# Nanobody design against Homeobox domain-containing protein 10

The target is Homeobox domain-containing protein 10 from *Vairimorpha necatrix*.

Target sequence: MGMKYSKNEDEKYVEALFGLLRMRRDKKVYPKKLYFTRMQLFVLKKIFRLSVYPSKDLKNDIASILNLSTCSIDDWFVNERKLSLRPSTTNKLYAVVTPRKLLQIYNDALYIYLQ

Starting nanobody, numbered sequentially like the target: QVQLVESGGGLVQPGGSLRLSCVASGFISRNSFMNWFRQAPGKEREFVAGVALLGGTTYYADSVKGRFTVSRDDAKNTVYLQMNSLKPEDTGVYYCKRRSIFSGDSLWGQGTQVTVSS

Predicted starting complex, target first:
């Protein structure tokens, strides 16, 4: 049924994809005041539900795929934590959001906002 | 440089099946969201099915779930739409669309006619 990539699709390919996205982001000039698009906010909020304190590597991956500065990502998570009075302590406090999971979240956002 | 070519359309009776193909010339990338849209005469183009980047997650309009299957073969630069249990309301021009994750640009094919009629 449909095109099948193995669930174990080459993880090196996913790593290479994020490498390319990082290169794209590194060429971007960022405005001083940044507003997030609806699609970017969807991704950020989905990740926040999984990891309230994302690792440095995860934040770099988020910045790369959303084409934003890491400072913008840092600031967003700081602010979102302040707005949330009840970060879930019953979830994995540092749940690992893999690049593959992040890509899946981004694919869902593309489906919702760019069809 | 636009090089998406749809084929496989035709006239088919209700309950029949068709398999559409979208071949990308000069295009090799798992980094694109590949979609099928359709447009009936006098109506707006509507989403039918899509296959996501890497991992092959598929999305379907409610009107086609369970009847249509989208797939991709990256080695052949081809996206397929298997259409089963066709209904007259499936009649229209079917378009392939590619959206690049890097540029955000959308690329459309020229379309293939599907007619479901007695």
């Amino acid at each position: 049924m449909g095109m099948k990539y193995s669930k174990n699709e080459d993880e090196k390919y996913v790593e290479a994809l994020f490498g390319l996205l990082r290169m794209r982001r590194d060429k971007k000039v960022y405005p001083k005041k940044l507003y997030f698009t609806r699609m970017q906010l969807f991704v950020l909020k989905k990740i926040f539900r999984l990891s309230v304190y994302p690792s440095k590597d995860l934040k770099n991956d988020i910045a790369s795929i959303l084409n934003l500065s890491t400072c913008s990502i840092d600031d967003w998570f700081v602010n979102e934590r302040k707005l949330s009075l009840r970060p879930s302590t019953t979830n994995k406090l540092y749940a690992v959001v893999t690049p593959r999971k992040l890509l899946q979240i981004y694919n869902d956002a593309l489906y919702i906002y760019l069809q | 440089q636009v090089q998406l070519v749809e084929s496989g359309g035709g006239l088919v009776q209700p309950g029949g099946s068709l398999r559409l193909s979208c071949v990308a010339s000069g295009f090799i990338s798992r980094n694109s969201f590949m979609n099928w849209f359709r447009q009936a005469p006098g109506k707006e183009r509507e989403f039918v099915a899509g296959v996501a980047l890497l991992g092959g997650t598929t999305y379907y309009a409610d009107s086609v779930k369970g009847r249509f299957t989208v797939s991709r073969d990256d080695a052949k630069n081809t996206v397929y739409l298997q259409m089963n249990s066709l209904k007259p309301e499936d009649t229209g021009v079917y378009y392939c669309k590619r959206r690049s994750i890097f540029s955000g640009d959308s690329l459309w094919g020229q379309g293939t006619q599907v007619t479901v009629s007695s």

All structures and binding outcomes here are computed predictions, and none has been measured experimentally.

## The CDR2 and CDR3 loops

If Gly55→Asp and Phe102→Tyr are made in the binder, binding is likely to be poorer than for the starting design, the first baseline. Gly55 only grazes target Arg100, while Phe102 rests on target Leu17, Leu20 and Leu21. A hydroxyl may suit those leucines badly, but the candidate has no reliable pose, and neither swap is isolated.

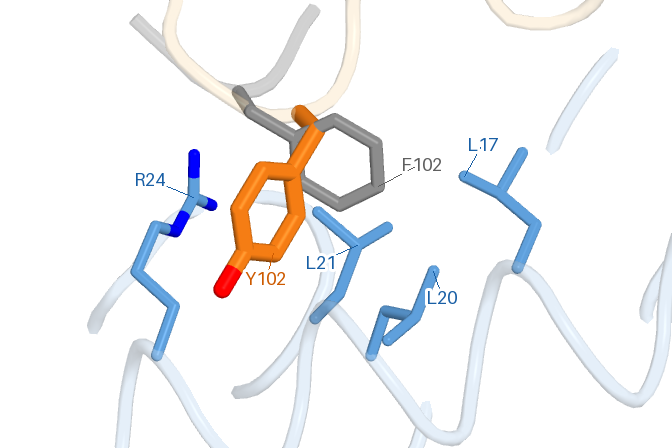
Phe102→Tyr beside target Leu17, Leu20, Leu21 and Arg24, with the old side chain gray, the new one orange and target residues blue. In every panel, a dashed line is a polar contact in that particular model; the text follows the consensus of the predictions, so the two can differ.

Gly55→Leu with Lys97→Ile renders the binder much stickier in the prediction, and this candidate becomes the baseline. Leu55 lies against target Arg100, Leu103 and Gln104, plausibly burying surface that glycine leaves open. Position 97, in CDR3, makes no lasting contact either way. The pose also shifts, bringing binder Asn31 onto target Tyr13 and Leu17, so the gain may be distributed.

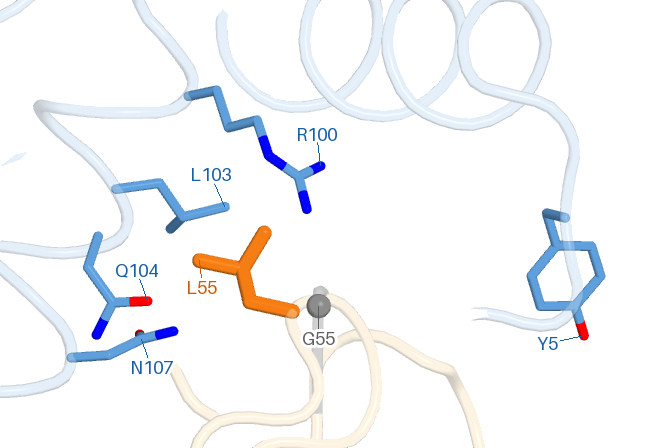
Gly55→Leu with target Arg100, Leu103 and Gln104.

## CDR1 and its neighbours

By the model's reckoning, the Arg30→Asn, Phe33→Tyr candidate is a far weaker binder than the baseline. Arg30 lies against target Tyr5 and Tyr13 and forms a salt bridge with Asp10; asparagine trades these for contact with target Met3, including a backbone hydrogen bond. Tyr33 keeps the packing on target Asn107 and Leu110 and adds a hydrogen bond to Asn107, apparently insufficient compensation here.

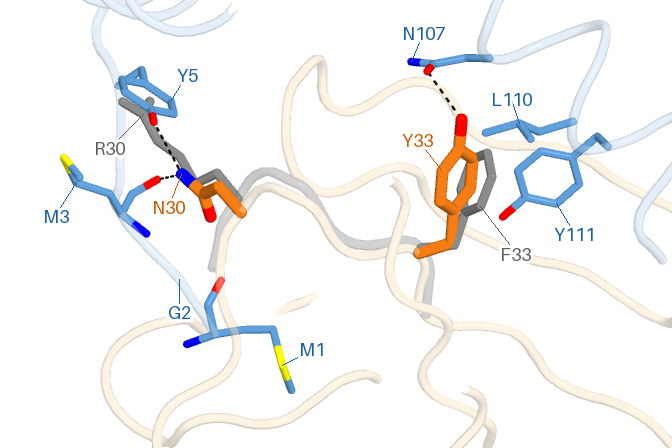
Arg30→Asn and Phe33→Tyr with target Met3, Tyr5, Asn107 and Leu110.

With Arg30→Tyr, Thr57→His and Arg99→Ile, binding is likely to be far poorer. The swaps remove the binder's salt-bridging arginine, the CDR2 threonine that hydrogen bonds to target Gln104, and a CDR3 arginine that brushes target Leu114. No dependable pose emerges to show which loss matters.

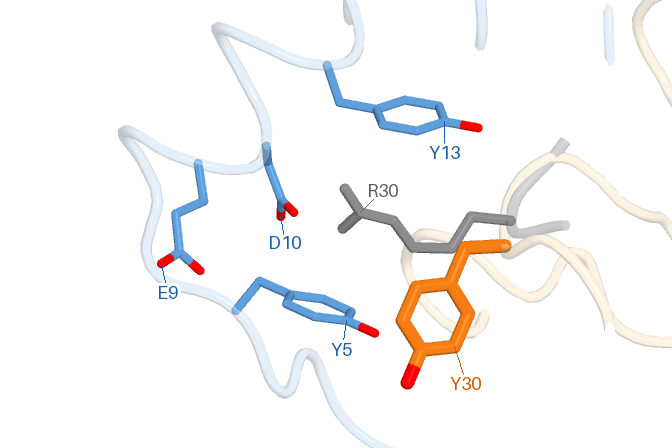
Arg30→Tyr, overlaid on the baseline pose, with target Tyr5, Asp10 and Tyr13.

Asn31→Tyr leaves the binder about as sticky in the model, and the baseline stands. Both side chains touch target Tyr13 and Leu17, and the hydrogen bond to Tyr13 now goes to its backbone. Small gains elsewhere seem to offset losses, including binder Ile101's contacts with target Tyr106 and Leu110.

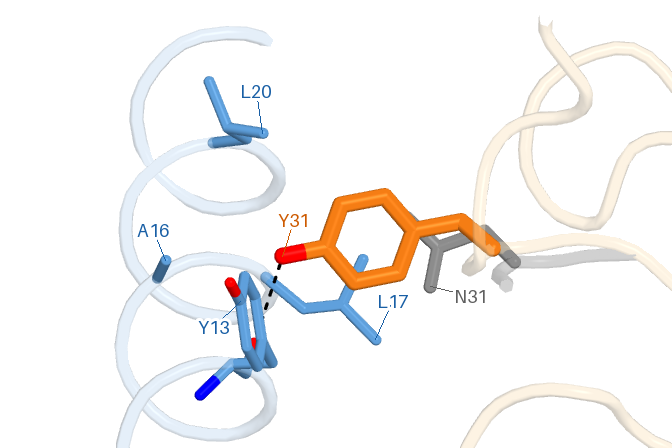
Asn31→Tyr with target Tyr13 and Leu17.

## Around position 55

The Ala52→Gly, Leu55→Phe, Asp105→Thr candidate is computed to bind more weakly than the baseline. Gly52 gives up a faint contact with target Asn107, and binder position 105 has no steady partner either way. Phe55 additionally reaches target Val14, but binder Thr57 and Tyr59 lose their hydrogen bonds to target Gln104. The larger ring may unsettle this polar network.

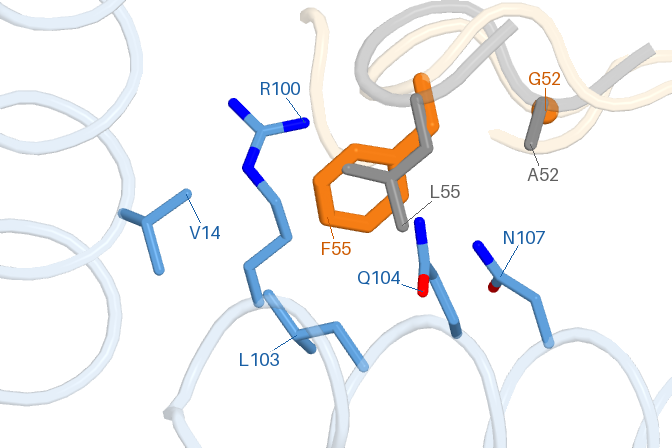
Leu55→Phe and Ala52→Gly with target Val14, Arg100, Leu103, Gln104 and Asn107.

If Arg30→Leu accompanies Ala52→Gly and Leu55→Phe, binding is likely to be far poorer, and the model cannot place the binder with confidence. Leucine cannot pair with target Asp10 as arginine does, which may compound the difficulties in CDR2.

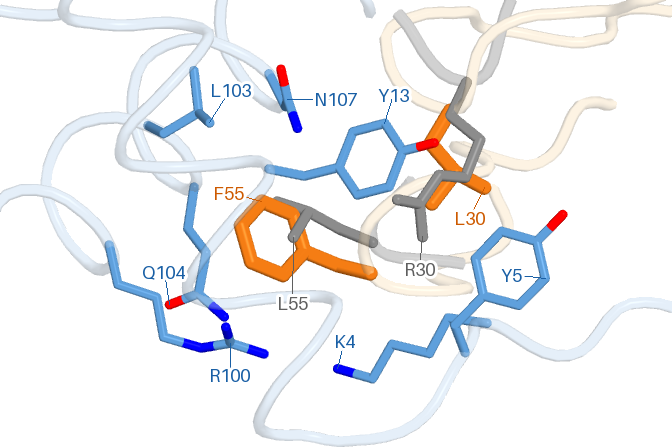
Leu55→Phe and Arg30→Leu with target Tyr5, Tyr13, Arg100, Leu103 and Gln104.

Leu55→Arg, Arg99→Tyr and Phe102→Pro together make the binder much less sticky in the prediction, with no trustworthy pose. Arg55 would bring positive charge close to target Arg100. Proline removes the ring that covers target Leu17, Leu21, Ile65 and Tyr106, and it constrains the CDR3 backbone. Either could outweigh losing binder Arg99's marginal contact.

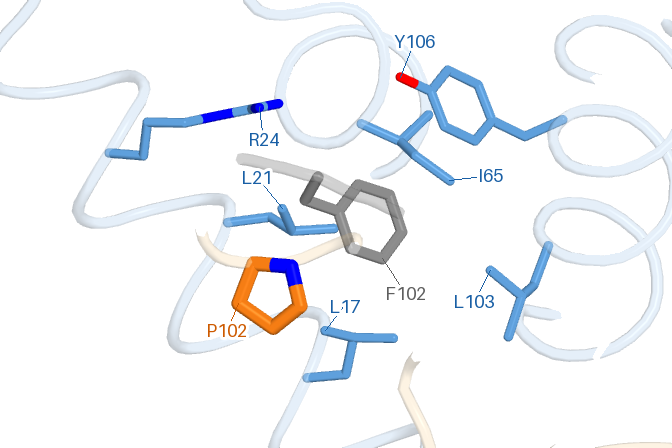
Phe102→Pro, overlaid on the baseline pose, with target Leu17, Leu21, Ile65 and Tyr106.

## Facing target Leu17 and the Gln104–Tyr111 helix

By the model's reckoning, the Asn31→Leu, Ile97→Lys candidate is about as good a binder as the baseline, which is retained. Leu31 keeps contact with target Leu17 but lets go of Tyr13, while Lys97 just grazes target Gln115. The hydrogen bond to Tyr13 looks dispensable, although the two swaps could be cancelling each other.

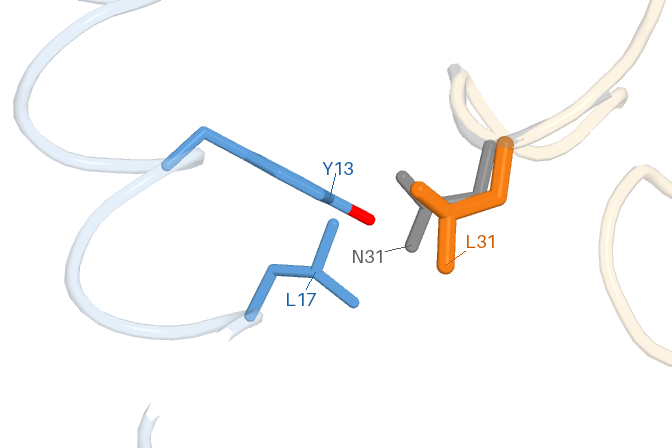
Asn31→Leu with target Tyr13 and Leu17.

If Tyr59→Arg is made in CDR2, binding is likely to be far poorer. The tyrosine hydrogen bonds to target Gln104 and Asp108 and sits against Tyr111. Arginine could in principle pair with Asp108, yet no convincing pose results. This single swap suggests that the site needs the ring and hydroxyl more than a complementary charge.

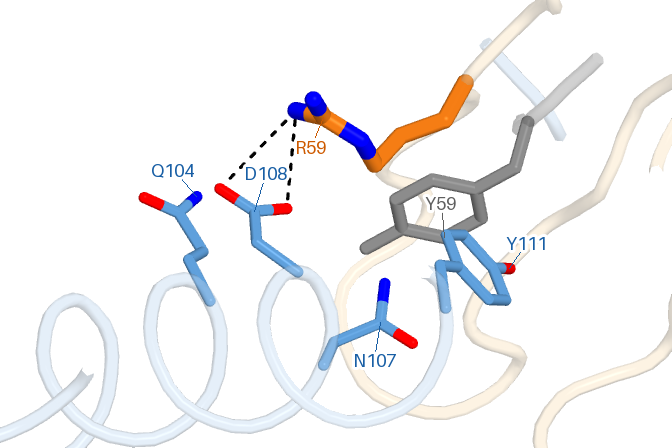
Tyr59→Arg with target Gln104, Asn107, Asp108 and Tyr111.

Asn31→Leu with Ile101→Leu lowers the binder's predicted stickiness. Leu31 again touches only target Leu17. In CDR3, Ile101 contacts target Tyr106 and Leu110, whereas leucine keeps only Leu110. Side-chain branching may therefore matter at 101, although Leu31 also lacks the Lys97 that accompanied it before.

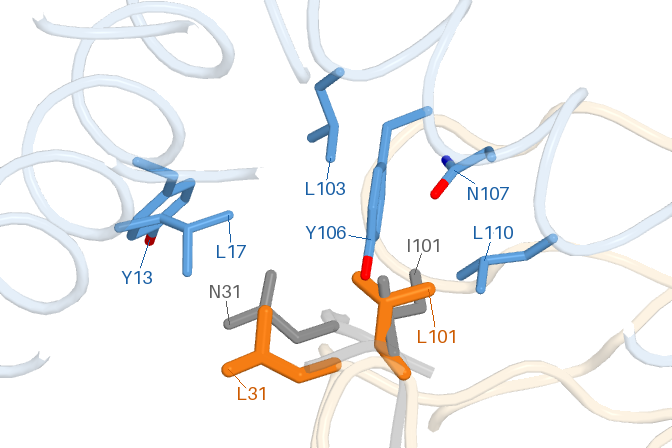
Ile101→Leu and Asn31→Leu with target Tyr13, Leu17, Tyr106 and Leu110.

The Arg30→Asn, Phe33→Tyr, Ile97→Lys candidate is modelled as a stronger binder and becomes the baseline. Asn30 exchanges the salt bridge for contacts with target Gly2 and Tyr5 and hydrogen bonds to Tyr5 and the Met3 backbone. Tyr33 hydrogen bonds to target Asn107 and rests on Leu110 and Tyr111. The same CDR1 pair fares far worse with Ile97, so Lys97 makes the difference in this setting. It has no steady target contact, and its effect may be indirect, perhaps through loop conformation.

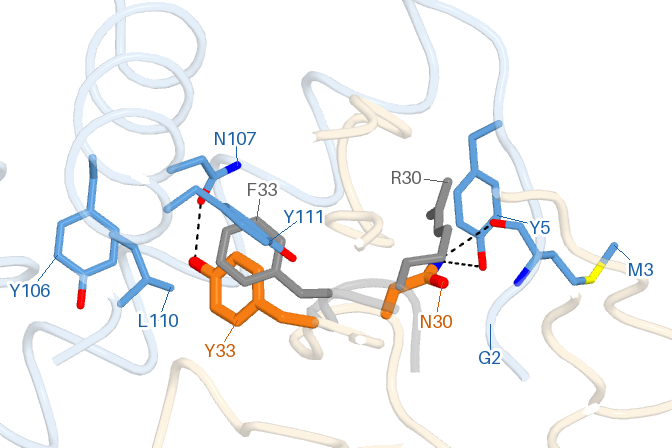
Arg30→Asn and Phe33→Tyr with target Gly2, Met3, Tyr5, Asn107, Leu110 and Tyr111.

## Along CDR2 and into CDR1

With Val51→Phe, Leu54→Ile and Tyr59→Thr, binding is likely to be far poorer, and no reliable pose is found. In the baseline, Val51 makes a backbone hydrogen bond to target Tyr111, and Leu54 nestles among target Tyr13, Val14, Leu17 and Leu103. Threonine is probably too short to reproduce Tyr59's hydrogen bonds, though all three swaps may contribute.

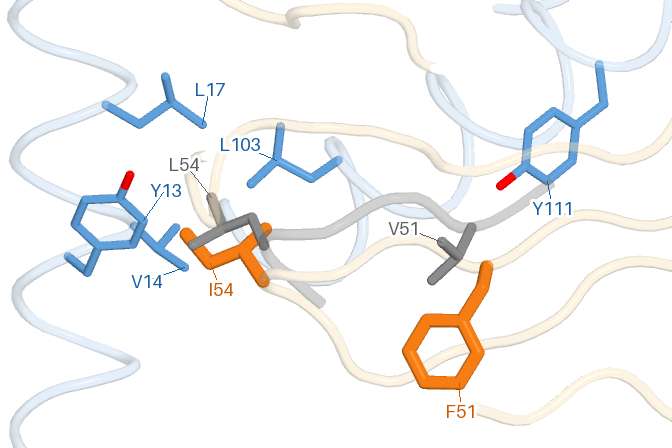
Leu54→Ile and Val51→Phe with target Tyr13, Val14, Leu17, Leu103 and Tyr111.

Asn31→Gln, Val51→Ala and Leu54→Ile render the binder far less sticky in the model. Gln31 still touches target Leu17, but Ile54 loses Val14 and Leu17. The pose shifts, Ala51 meets target Met3, and binder Tyr33, Asn35 and position 51 all leave target Tyr111. A poorer fit at 54 and the release of Tyr111 are both plausible causes.

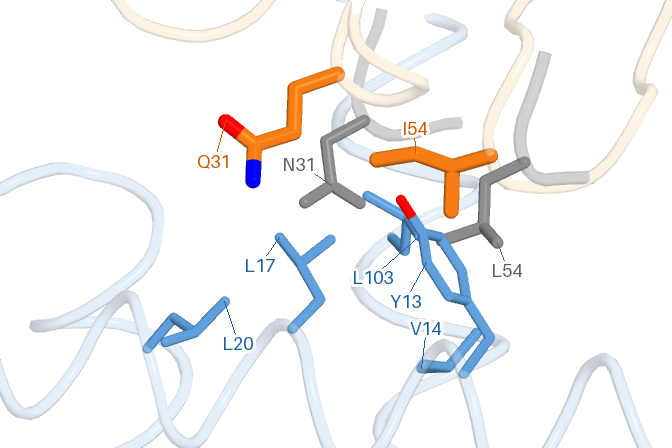
Leu54→Ile and Asn31→Gln with target Tyr13, Val14, Leu17 and Leu103.

By the model's reckoning, the Asn30→Phe, Tyr59→Ile candidate is a far weaker binder, and its placement is uncertain. Neither new side chain can form the hydrogen bonds that Asn30 makes to target Met3 and Tyr5, or that Tyr59 makes to target Gln104 and Asp108. Hydrophobic bulk appears to be no substitute.

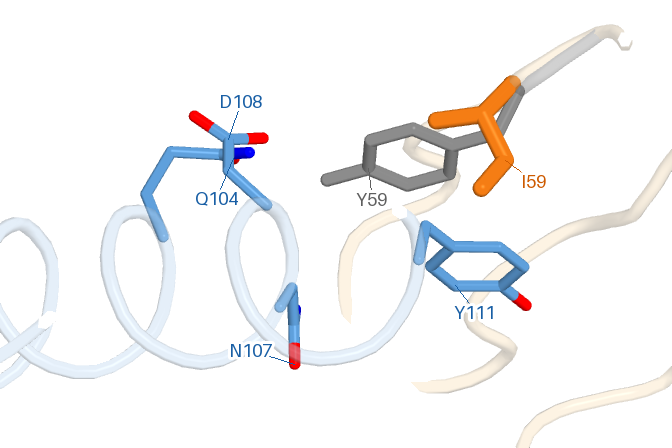
Tyr59→Ile, overlaid on the baseline pose, with target Gln104, Asn107, Asp108 and Tyr111.

If Leu55→Glu is made, binding is likely to be far poorer, again without a credible pose. Although target Arg100 offers an opposite charge, leucine's contacts with Arg100, Leu103 and Gln104 are probably largely nonpolar, and burying a carboxylate there would be costly.

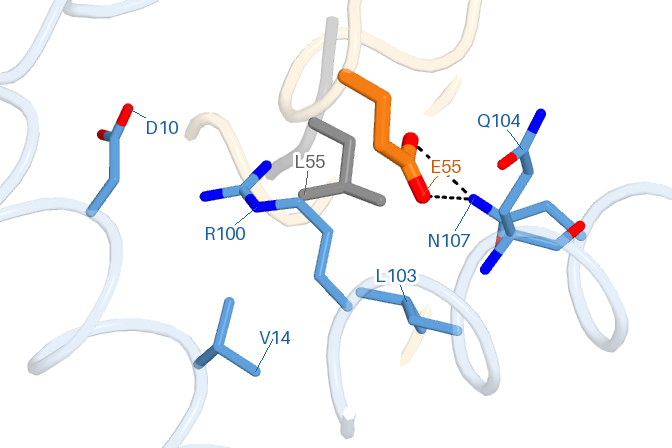
Leu55→Glu with target Arg100, Leu103 and Gln104.

Asn31→Gly makes the binder stickier in the prediction, and the swap is kept. Glycine only brushes target Leu17, which asparagine presses against. Meanwhile, binder Phe102 gains target Leu17 and Leu21 while easing off Arg24, and binder Ile101 gains Leu21. Glycine's flexibility or the vacated space may let CDR3 settle closer, though size is no simple guide, since tyrosine is tolerated in an earlier baseline.

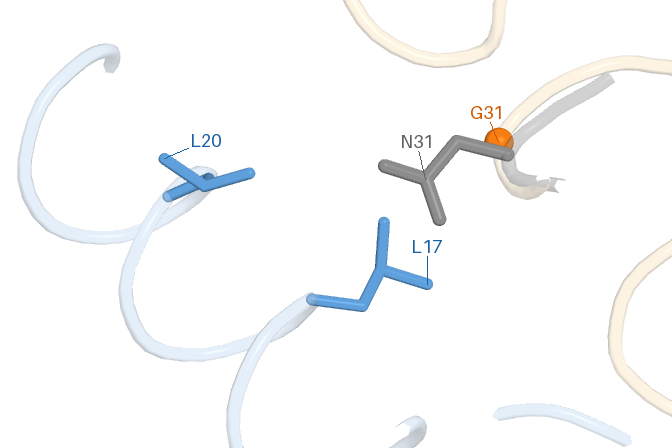
Asn31→Gly with target Leu17 and Leu20.

## What the target wants from a binder

This last candidate is the best overall, carrying Arg30→Asn, Asn31→Gly, Phe33→Tyr and Gly55→Leu. It has a confidently modelled interface and is predicted to bind far better than the starting design.

Final sequence: QVQLVESGGGLVQPGGSLRLSCVASGFISNGSYMNWFRQAPGKEREFVAGVALLLGTTYYADSVKGRFTVSRDDAKNTVYLQMNSLKPEDTGVYYCKRRSIFSGDSLWGQGTQVTVSS

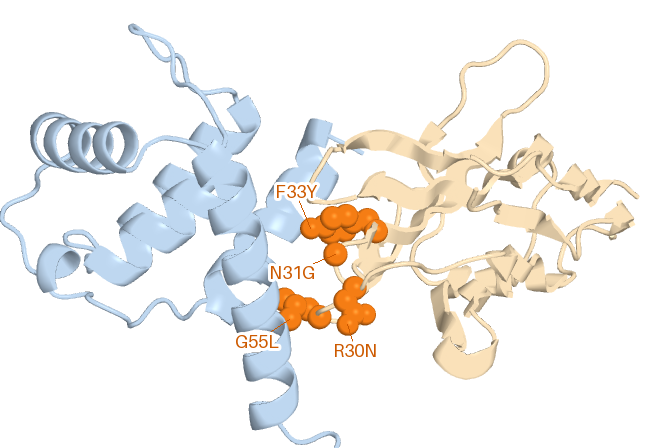
The final complex, with the target pale blue, the binder pale orange and side chains that differ from the start as orange spheres.

The predictions favor hydrophobic side chains over the target's nonpolar helical surface. Binder Leu54 covers target Tyr13, Val14, Leu17 and Leu103, and binder Leu55 lies along target Arg100, Leu103 and Gln104. Binder Ile101 and Phe102 share target Leu17 and Leu21 and make backbone hydrogen bonds to Arg24, with glycine favored nearby at binder position 31.

Along the target's Gln104–Tyr111 helix, they favor side chains that both pack and hydrogen bond. Binder Tyr33 engages target Asn107, Thr57 engages Gln104, Tyr59 engages Gln104 and Asp108, and Asn35 engages Tyr111, which framework Phe47 also touches. Binder Asn30 and Tyr33 are favored as a pair only with Lys97.

The predictions argue most clearly against replacing binder Tyr59 or putting a charge at 55, even when an opposite charge lies nearby on the target. Replacing binder Leu54, Ile101 or Phe102, even conservatively, also looks unfavorable, although those swaps appear only in combination with others.